# A nanobody against a Providencia nucleotidyltransferase domain

The target is a polymerase beta nucleotidyltransferase domain-containing protein from Providencia.

Target sequence: MAIDRQGRITTLAPVEYQAQFKQVIDDAIAHLKLSLNNRLHSIYVYGSVAKGQAVQYRSDLDLCLILTQKLNETEQRQLNEAHSYLEKTHDIVSKIDFDIGILADVIDECNQFSWGYWLKHHCRCVFGDDLSLRFAPFLPSKDIAIAVNGDFVDVLTQYIDELKNTADANKRRLIQRAAARKLLRSTNILHDNNDTSWPESLNEYAERVMALFPECKEQIHYFLQESYQPQDNTNIFISKLEHFILWLNKHYLQQQ

Starting nanobody, numbered sequentially along its chain: EVQLLESGGGEVQPGGSLRLSCAASGFTFGNSYMSWYRQAPGKQREWVSYISTSGRTDYAESVKGRFTISRDNAKNTLYLQMSSLRAEDTAVYYCAKEGFGPGFKSLGGGENVWGQGTLVTVKP

Co-folded model of the target and the binder:
Amino acid sequence: MAIDRQGRITTLAPVEYQAQFKQVIDDAIAHLKLSLNNRLHSIYVYGSVAKGQAVQYRSDLDLCLILTQKLNETEQRQLNEAHSYLEKTHDIVSKIDFDIGILADVIDECNQFSWGYWLKHHCRCVFGDDLSLRFAPFLPSKDIAIAVNGDFVDVLTQYIDELKNTADANKRRLIQRAAARKLLRSTNILHDNNDTSWPESLNEYAERVMALFPECKEQIHYFLQESYQPQDNTNIFISKLEHFILWLNKHYLQQQ
Amino acid sequence: EVQLLESGGGEVQPGGSLRLSCAASGFTFGNSYMSWYRQAPGKQREWVSYISTSGRTDYAESVKGRFTISRDNAKNTLYLQMSSLRAEDTAVYYCAKEGFGPGFKSLGGGENVWGQGTLVTVKP
Repeated sequence: MAIDRQGRITTLAPVEYQAQFKQVIDDAIAHLKLSLNNRLHSIYVYGSVAKGQAVQYRSDLDLCLILTQKLNETEQRQLNEAHSYLEKTHDIVSKIDFDIGILADVIDECNQFSWGYWLKHHCRCVFGDDLSLRFAPFLPSKDIAIAVNGDFVDVLTQYIDELKNTADANKRRLIQRAAARKLLRSTNILHDNNDTSWPESLNEYAERVMALFPECKEQIHYFLQESYQPQDNTNIFISKLEHFILWLNKHYLQQQ
Repeated sequence: EVQLLESGGGEVQPGGSLRLSCAASGFTFGNSYMSWYRQAPGKQREWVSYISTSGRTDYAESVKGRFTISRDNAKNTLYLQMSSLRAEDTAVYYCAKEGFGPGFKSLGGGENVWGQGTLVTVKP
């Protein structure tokens, strides 16, 4: 459980970046500054690289980019070109993901349990003014669970639509993996405000929901396997996912 | 399935006004950032405006002060009030559900979902 001695959700330790990944970060900062110029407010790293736990040729580089304003089509094209260049140049990462926010949205108080939580507990600032300093460490709460995963029906249904319209089997496996990971994290929507624990890993999400709802153990084990290495037939995966979305949403609505 | 249906386009004189509507279905409208884009003949599609879940708005420089985006979450409807229209505003206008959102949502990030568009013609 990712909880400190005061019962608050932990922040990332300020560990040194692994040297090879630090080079990728520095190159990304340099190129993003040139491509986005005055649109770029700040950059953050999250995921395994931020934790000092990345594995060469397997781990993604996950970046959160905060922009001063929504990009126009030309600026978006420049960002896409920077993204393609960085992926081509740095094969030690399997992928580079940009998670984009607009400054005014990020600092809006109505987004404190989404953006505030995210920047505070999952991100490390590598460029610009660190917006995470605006927030104290958060307590575990249903407000955060809803803000982060309240969209699960919409997002998982969108993954199902993507699977139905994707012919390439390798791409379907990537979508199945992403959907399974989102589903497992989304079980946090059932968080009870009296629960002082907070899941961090996919296994922790799975263990908590199975302890609370033993009837879902078989389904959760299935999605754990698909979150690690998807192997099942896409139509079967979709059927199981649709069934569990209904189950999860039913329990969520009953708690409201 | 997500569906966006724009309406309210038409012909207008320079300096005139139009109000565009976008009826949304198939998702939780109040939890989504919504946008208007436009595409003039032979040009790339460009962003016009967006509105956040809390009602905060922003506009492309070319339309600031002339266009107003709004939403009615009870009716699942997005609006664009256009005034002081110019010939340069002639375009097909698209409603969009933003595929990006606050960082938590884009951890599995989706693409924008687009409507079919509605034509606005400002007569020369």

All structures and binding outcomes here are computed predictions, and none has been measured.

## CDR3 and its surroundings

Problem 1. The binder's Phe104 rests against target Ser114 and Val148. Would changing phenylalanine 104 to tryptophan be a gain or a loss for binding?

Solution. A predicted gain, and this variant becomes the baseline, the design to beat. Trp104 keeps both contacts, reaches target Trp118 and hydrogen-bonds to the Val148 backbone. Its larger ring and NH donor probably help, though the pose also shifts, bringing binder Phe100 against target Ile100 and Ile102.

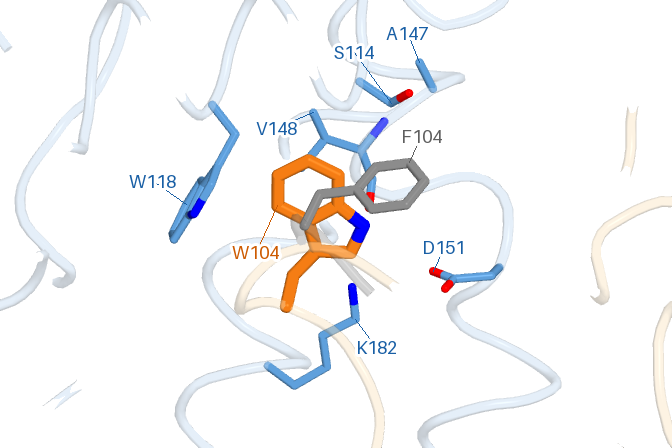
Phenylalanine 104 to tryptophan, with the old side chain gray, the new one orange, and target residues including Ser114, Trp118 and Val148 blue. In every panel, a dashed line is a polar contact in that particular model; only those that persist from model to model count as bonds in the text.

Problem 2. Binder Gly99 and Ser106 have no lasting contact with the target. True or false: with glycine 99 to proline and serine 106 to alanine, the nanobody no longer binds as well as the baseline.

Solution. True, it is predicted to bind less well, so the baseline stays. Ala106 forms a backbone hydrogen bond with target Phe98, but the pose shifts and binder Trp104 leaves target Trp118 and Val148. That loss may explain the result, though neither substitution can be blamed alone.

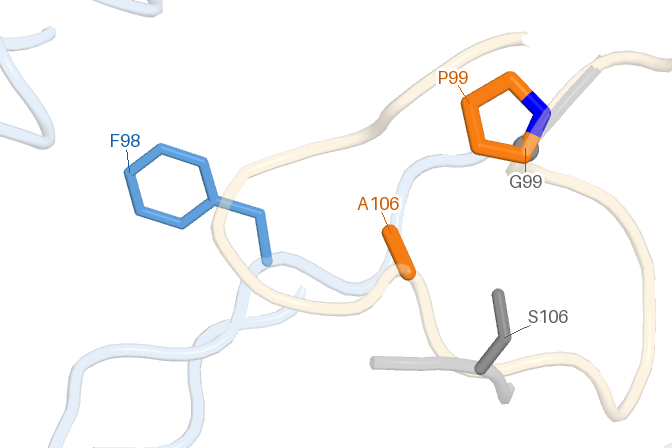
Glycine 99 to proline and serine 106 to alanine, with target Phe98 and the old binder overlaid on the new pose.

Problem 3. Binder Gly101 shares a backbone-to-backbone hydrogen bond with target Ile100. Rate glycine 101 to histidine: helps, hurts, or neutral?

Solution. It hurts predicted binding and is dropped. His101 finds no steady partner. The shifted binder gains a hydrogen bond to target Asn111 but loses others to Asp161, Asp154 and Arg77. Close backbone pairing may leave little room for a side chain.

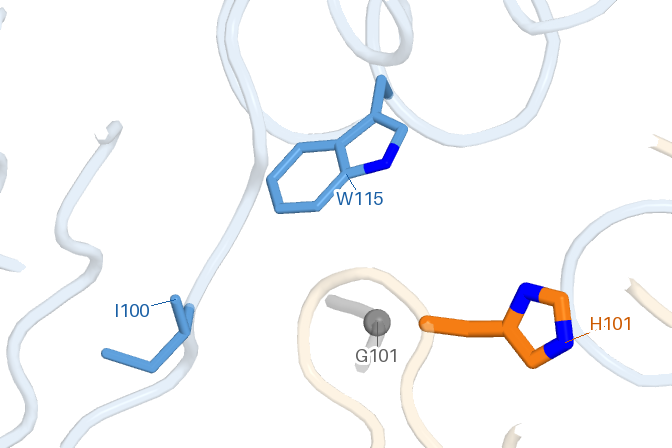
Glycine 101 to histidine, with target Ile100 and Trp115.

Problem 4. Binder Trp104 contacts target Ser114, Trp118 and Val148, while binder Ser106 has no regular partner. Could tryptophan 104 to phenylalanine, with serine 106 to alanine, give a tighter hold?

Solution. No, the modelled hold is looser, and neither is kept. Ala106 meets target Tyr46 and Trp118, but Phe104 loses Trp118 and the hydrogen bond to Val148. Binder Phe100 and Gly101 also slip from target Ile100, suggesting a less well seated loop.

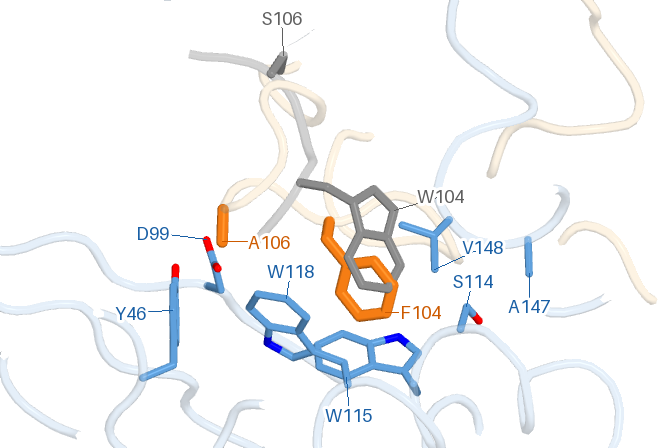
Tryptophan 104 to phenylalanine and serine 106 to alanine, with target Tyr46, Ser114, Trp118 and Val148.

Problem 5. The backbone of binder Gly103 hydrogen-bonds to target Asp99. Determine whether binding rises after changing glycine 103 to isoleucine.

Solution. No, computed binding falls, so glycine stays. Ile103 lies against target Asp99 and Trp115, but the hydrogen bond goes, as do the contacts of binder Phe100 and Gly101 with target Ile100. The branched side chain probably displaces the loop.

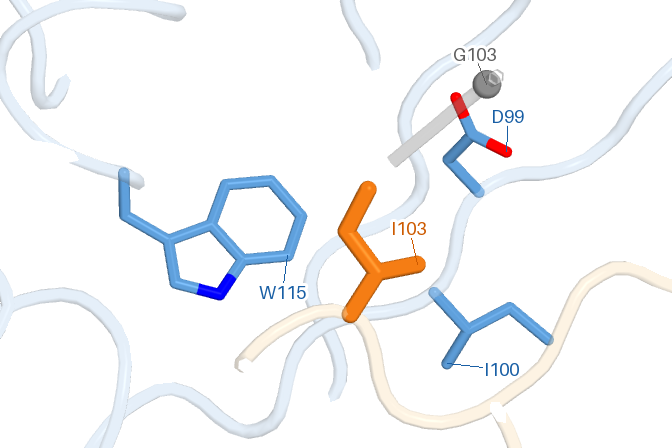
Glycine 103 to isoleucine, with target Asp99 and Trp115 and the old binder overlaid on the new pose.

## Salt bridges and the CDR3 loop

Problem 6. Binder Arg56 touches target Ala104 and forms a salt bridge with Asp105, while binder Gly103 bonds to target Asp99. Would arginine 56 to serine plus glycine 103 to serine be a gain or a loss?

Solution. A large predicted loss, and both are discarded. The complex cannot be modelled reliably, so its contacts are unknown. Removing the positive charge, restricting the loop, or both could be responsible.

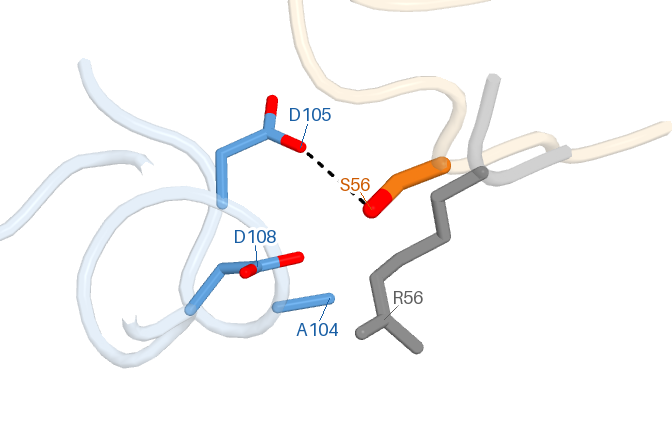
Arginine 56 to serine, with target Ala104, Asp105 and Asp108.

Problem 7. Binder Gly99 lacks a steady target contact, and Trp104 engages target Ser114, Trp118 and Val148. True or false: with glycine 99 to proline and tryptophan 104 to phenylalanine, the nanobody no longer binds as well as the baseline.

Solution. False; it is predicted to bind better and becomes the baseline. Phe104 touches all three residues without the hydrogen bond, and Pro99 gains no partner. Only proline separates this design from the lower-ranked start, so it earns the credit, perhaps by stiffening the loop. Round 2 suggests that its benefit depends on the rest of CDR3.

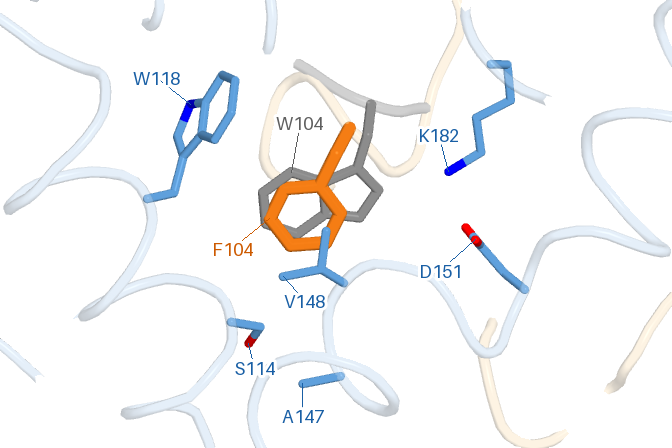
Tryptophan 104 to phenylalanine, with target Ser114, Trp118 and Val148.

Problem 8. Binder Glu98 lies against target Lys70 in a salt bridge. Rate glutamate 98 to tryptophan: helps, hurts, or neutral?

Solution. It hurts predicted binding badly, and glutamate stays. No trustworthy pose emerges, but a bulky neutral ring cannot preserve the salt bridge, which is a likely cause.

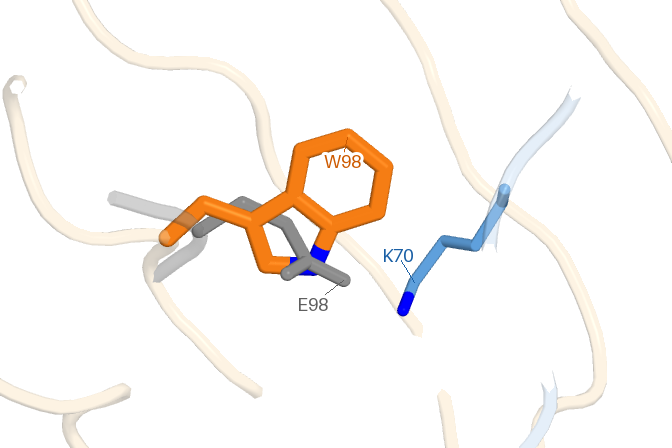
Glutamate 98 to tryptophan, with target Lys70 and the variant overlaid on the earlier pose.

Problem 9. In this baseline, binder Gly103 only grazes target Tyr46, Asp99 and Trp118. Could glycine 103 to isoleucine give a tighter hold here?

Solution. No, the expected hold is far looser, and the baseline stands. Ile103 meets target Asp151, and the loop makes new backbone bonds to Ser114 and Trp115. However, binder Gly101 loses target Ile100, and binder Pro102 leaves target Trp115 and Trp118. As in round 5, added bulk seems to unseat the loop.

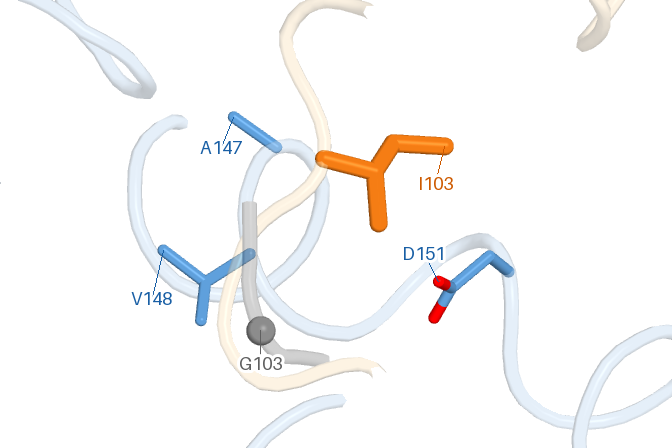
Glycine 103 to isoleucine, with target Ala147, Val148 and Asp151 and the old binder overlaid on the new pose.

Problem 10. Binder Phe104 nestles among target Ser114, Trp118 and Val148. Determine whether binding rises after changing phenylalanine 104 to methionine.

Solution. No, predicted binding falls, so phenylalanine stays. Met104 merely brushes target Phe98 and Asp99, although binder Pro102 picks up target Ser114. A flat aromatic ring appears to fill this site better than a flexible hydrophobic chain.

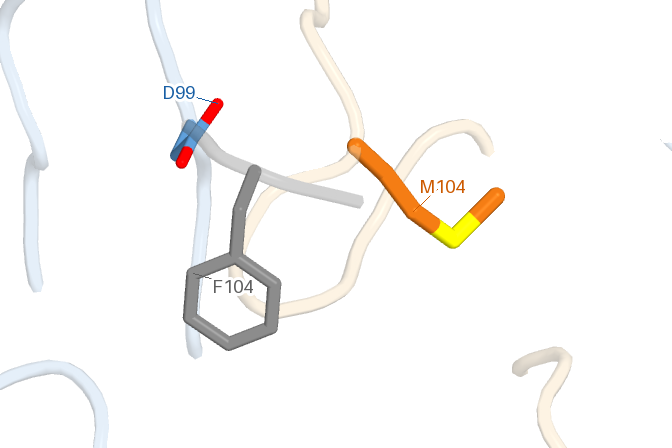
Phenylalanine 104 to methionine, with target Asp99 and the old binder overlaid on the new pose.

Problem 11. Binder Gly109 lightly contacts target Phe98 and Asp99. Would glycine 109 to aspartate be a gain or a loss?

Solution. Neither one: computed binding is about the same, and the baseline is retained. Asp109 has no lasting partner, while binder Lys105 gains a hydrogen bond to the target's Ala147 backbone and a salt bridge with Asp151. The contacts do not explain why these additions bring no benefit.

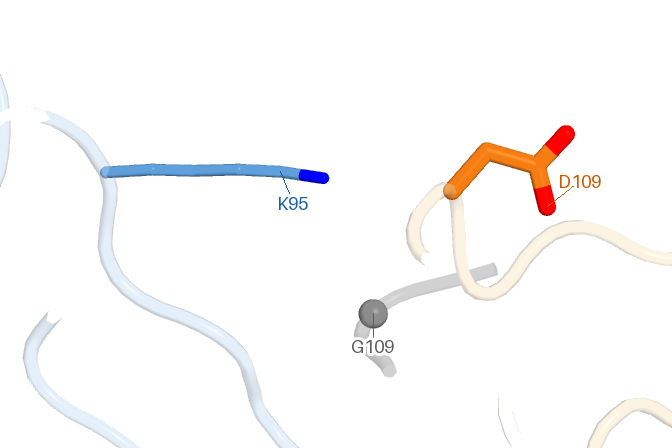
Glycine 109 to aspartate, with target Lys95 and the old binder overlaid on the new pose.

## Around CDR2

Problem 12. Binder Asp58 makes no consistent contact with the target. True or false: with aspartate 58 to glutamate, the nanobody no longer binds as well as the baseline.

Solution. False; it is predicted to bind far better and becomes the baseline. Glu58 rests against target Gln69 and hydrogen-bonds to the Lys70 backbone. The charge is unchanged, so the reach of one extra methylene group probably makes the difference.

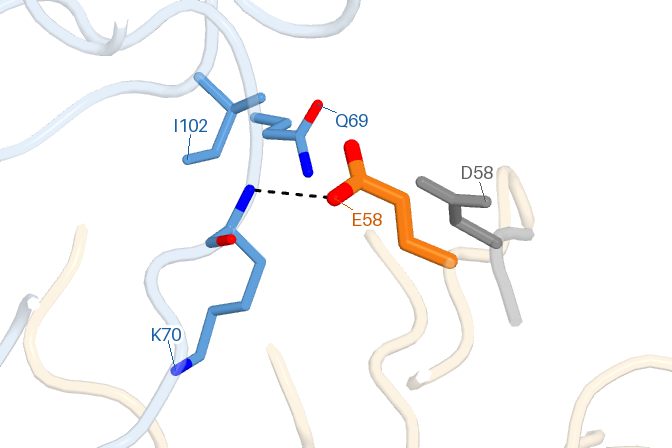
Aspartate 58 to glutamate, with target Gln69, Lys70 and Ile102.

Problem 13. Binder Thr53 skims target Asn111, and binder Gly103 again bonds through its backbone to target Asp99. Rate threonine 53 to tyrosine with glycine 103 to isoleucine: helps, hurts, or neutral?

Solution. The pair hurts predicted binding severely and is dropped. There is no dependable structure to inspect. Rounds 5 and 9 make isoleucine a suspect, while the tyrosine's own effect is unknown.

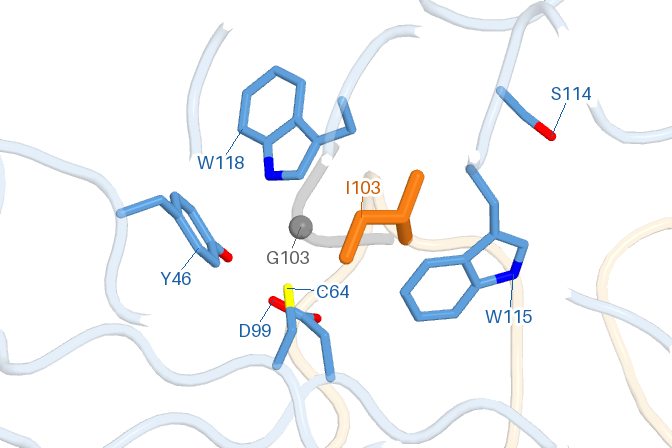
Glycine 103 to isoleucine, with target Tyr46, Asp99, Trp115 and Trp118.

Problem 14. Binder Ser52 hydrogen-bonds to target Asp105. Determine whether binding rises after changing serine 52 to threonine.

Solution. No, modelled binding falls sharply, and serine stays. Thr52 scarcely reaches Asp105. In the shifted pose, binder Arg56 gains contacts with target Asp105 and Asp108, but other binder residues lose hydrogen bonds to target Asp108, Trp115 and Asp161. The added methyl group may crowd a snug polar site.

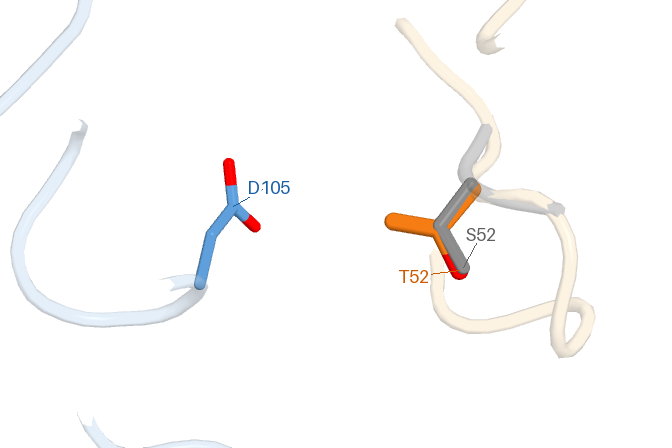
Serine 52 to threonine, with target Asp105 and the old binder overlaid on the new pose.

## The whole interface

The best design comes from round 12. It carries glycine 99 to proline and aspartate 58 to glutamate, and is predicted to bind far better than the start.

Final sequence: EVQLLESGGGEVQPGGSLRLSCAASGFTFGNSYMSWYRQAPGKQREWVSYISTSGRTEYAESVKGRFTISRDNAKNTLYLQMSSLRAEDTAVYYCAKEPFGPGFKSLGGGENVWGQGTLVTVKP

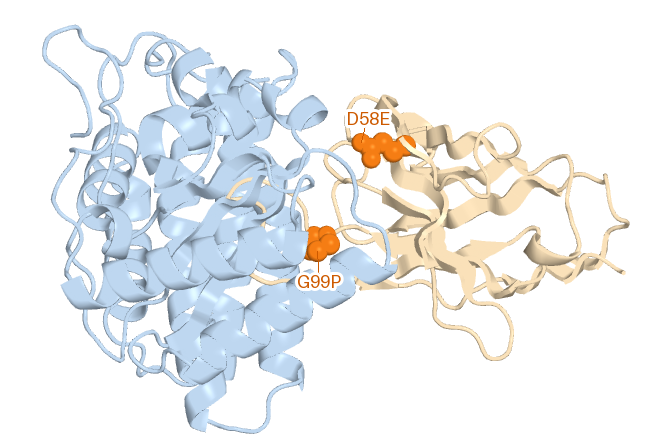
The final complex, with the target pale blue, the binder pale orange, and its Glu58 and Pro99 side chains as orange spheres.

In CDR3, the predictions favor an aromatic ring at 104 against target Ser114, Trp118 and Val148, with Phe104 plus Pro99 the best combination tried. Binder Phe100 and Pro102 add hydrophobic packing, while glycines at 101 and 103 let the backbone bond to target Ile100 and Asp99.

They also favor closely fitted polar partners: binder Ser52 and Arg56 for target Asp105, binder Glu98 for the charge of target Lys70, and binder Glu58 for that lysine's backbone. They argue against bulk at 101 or 103, threonine at 52, methionine at 104, and trading the charge at 98 for a large ring.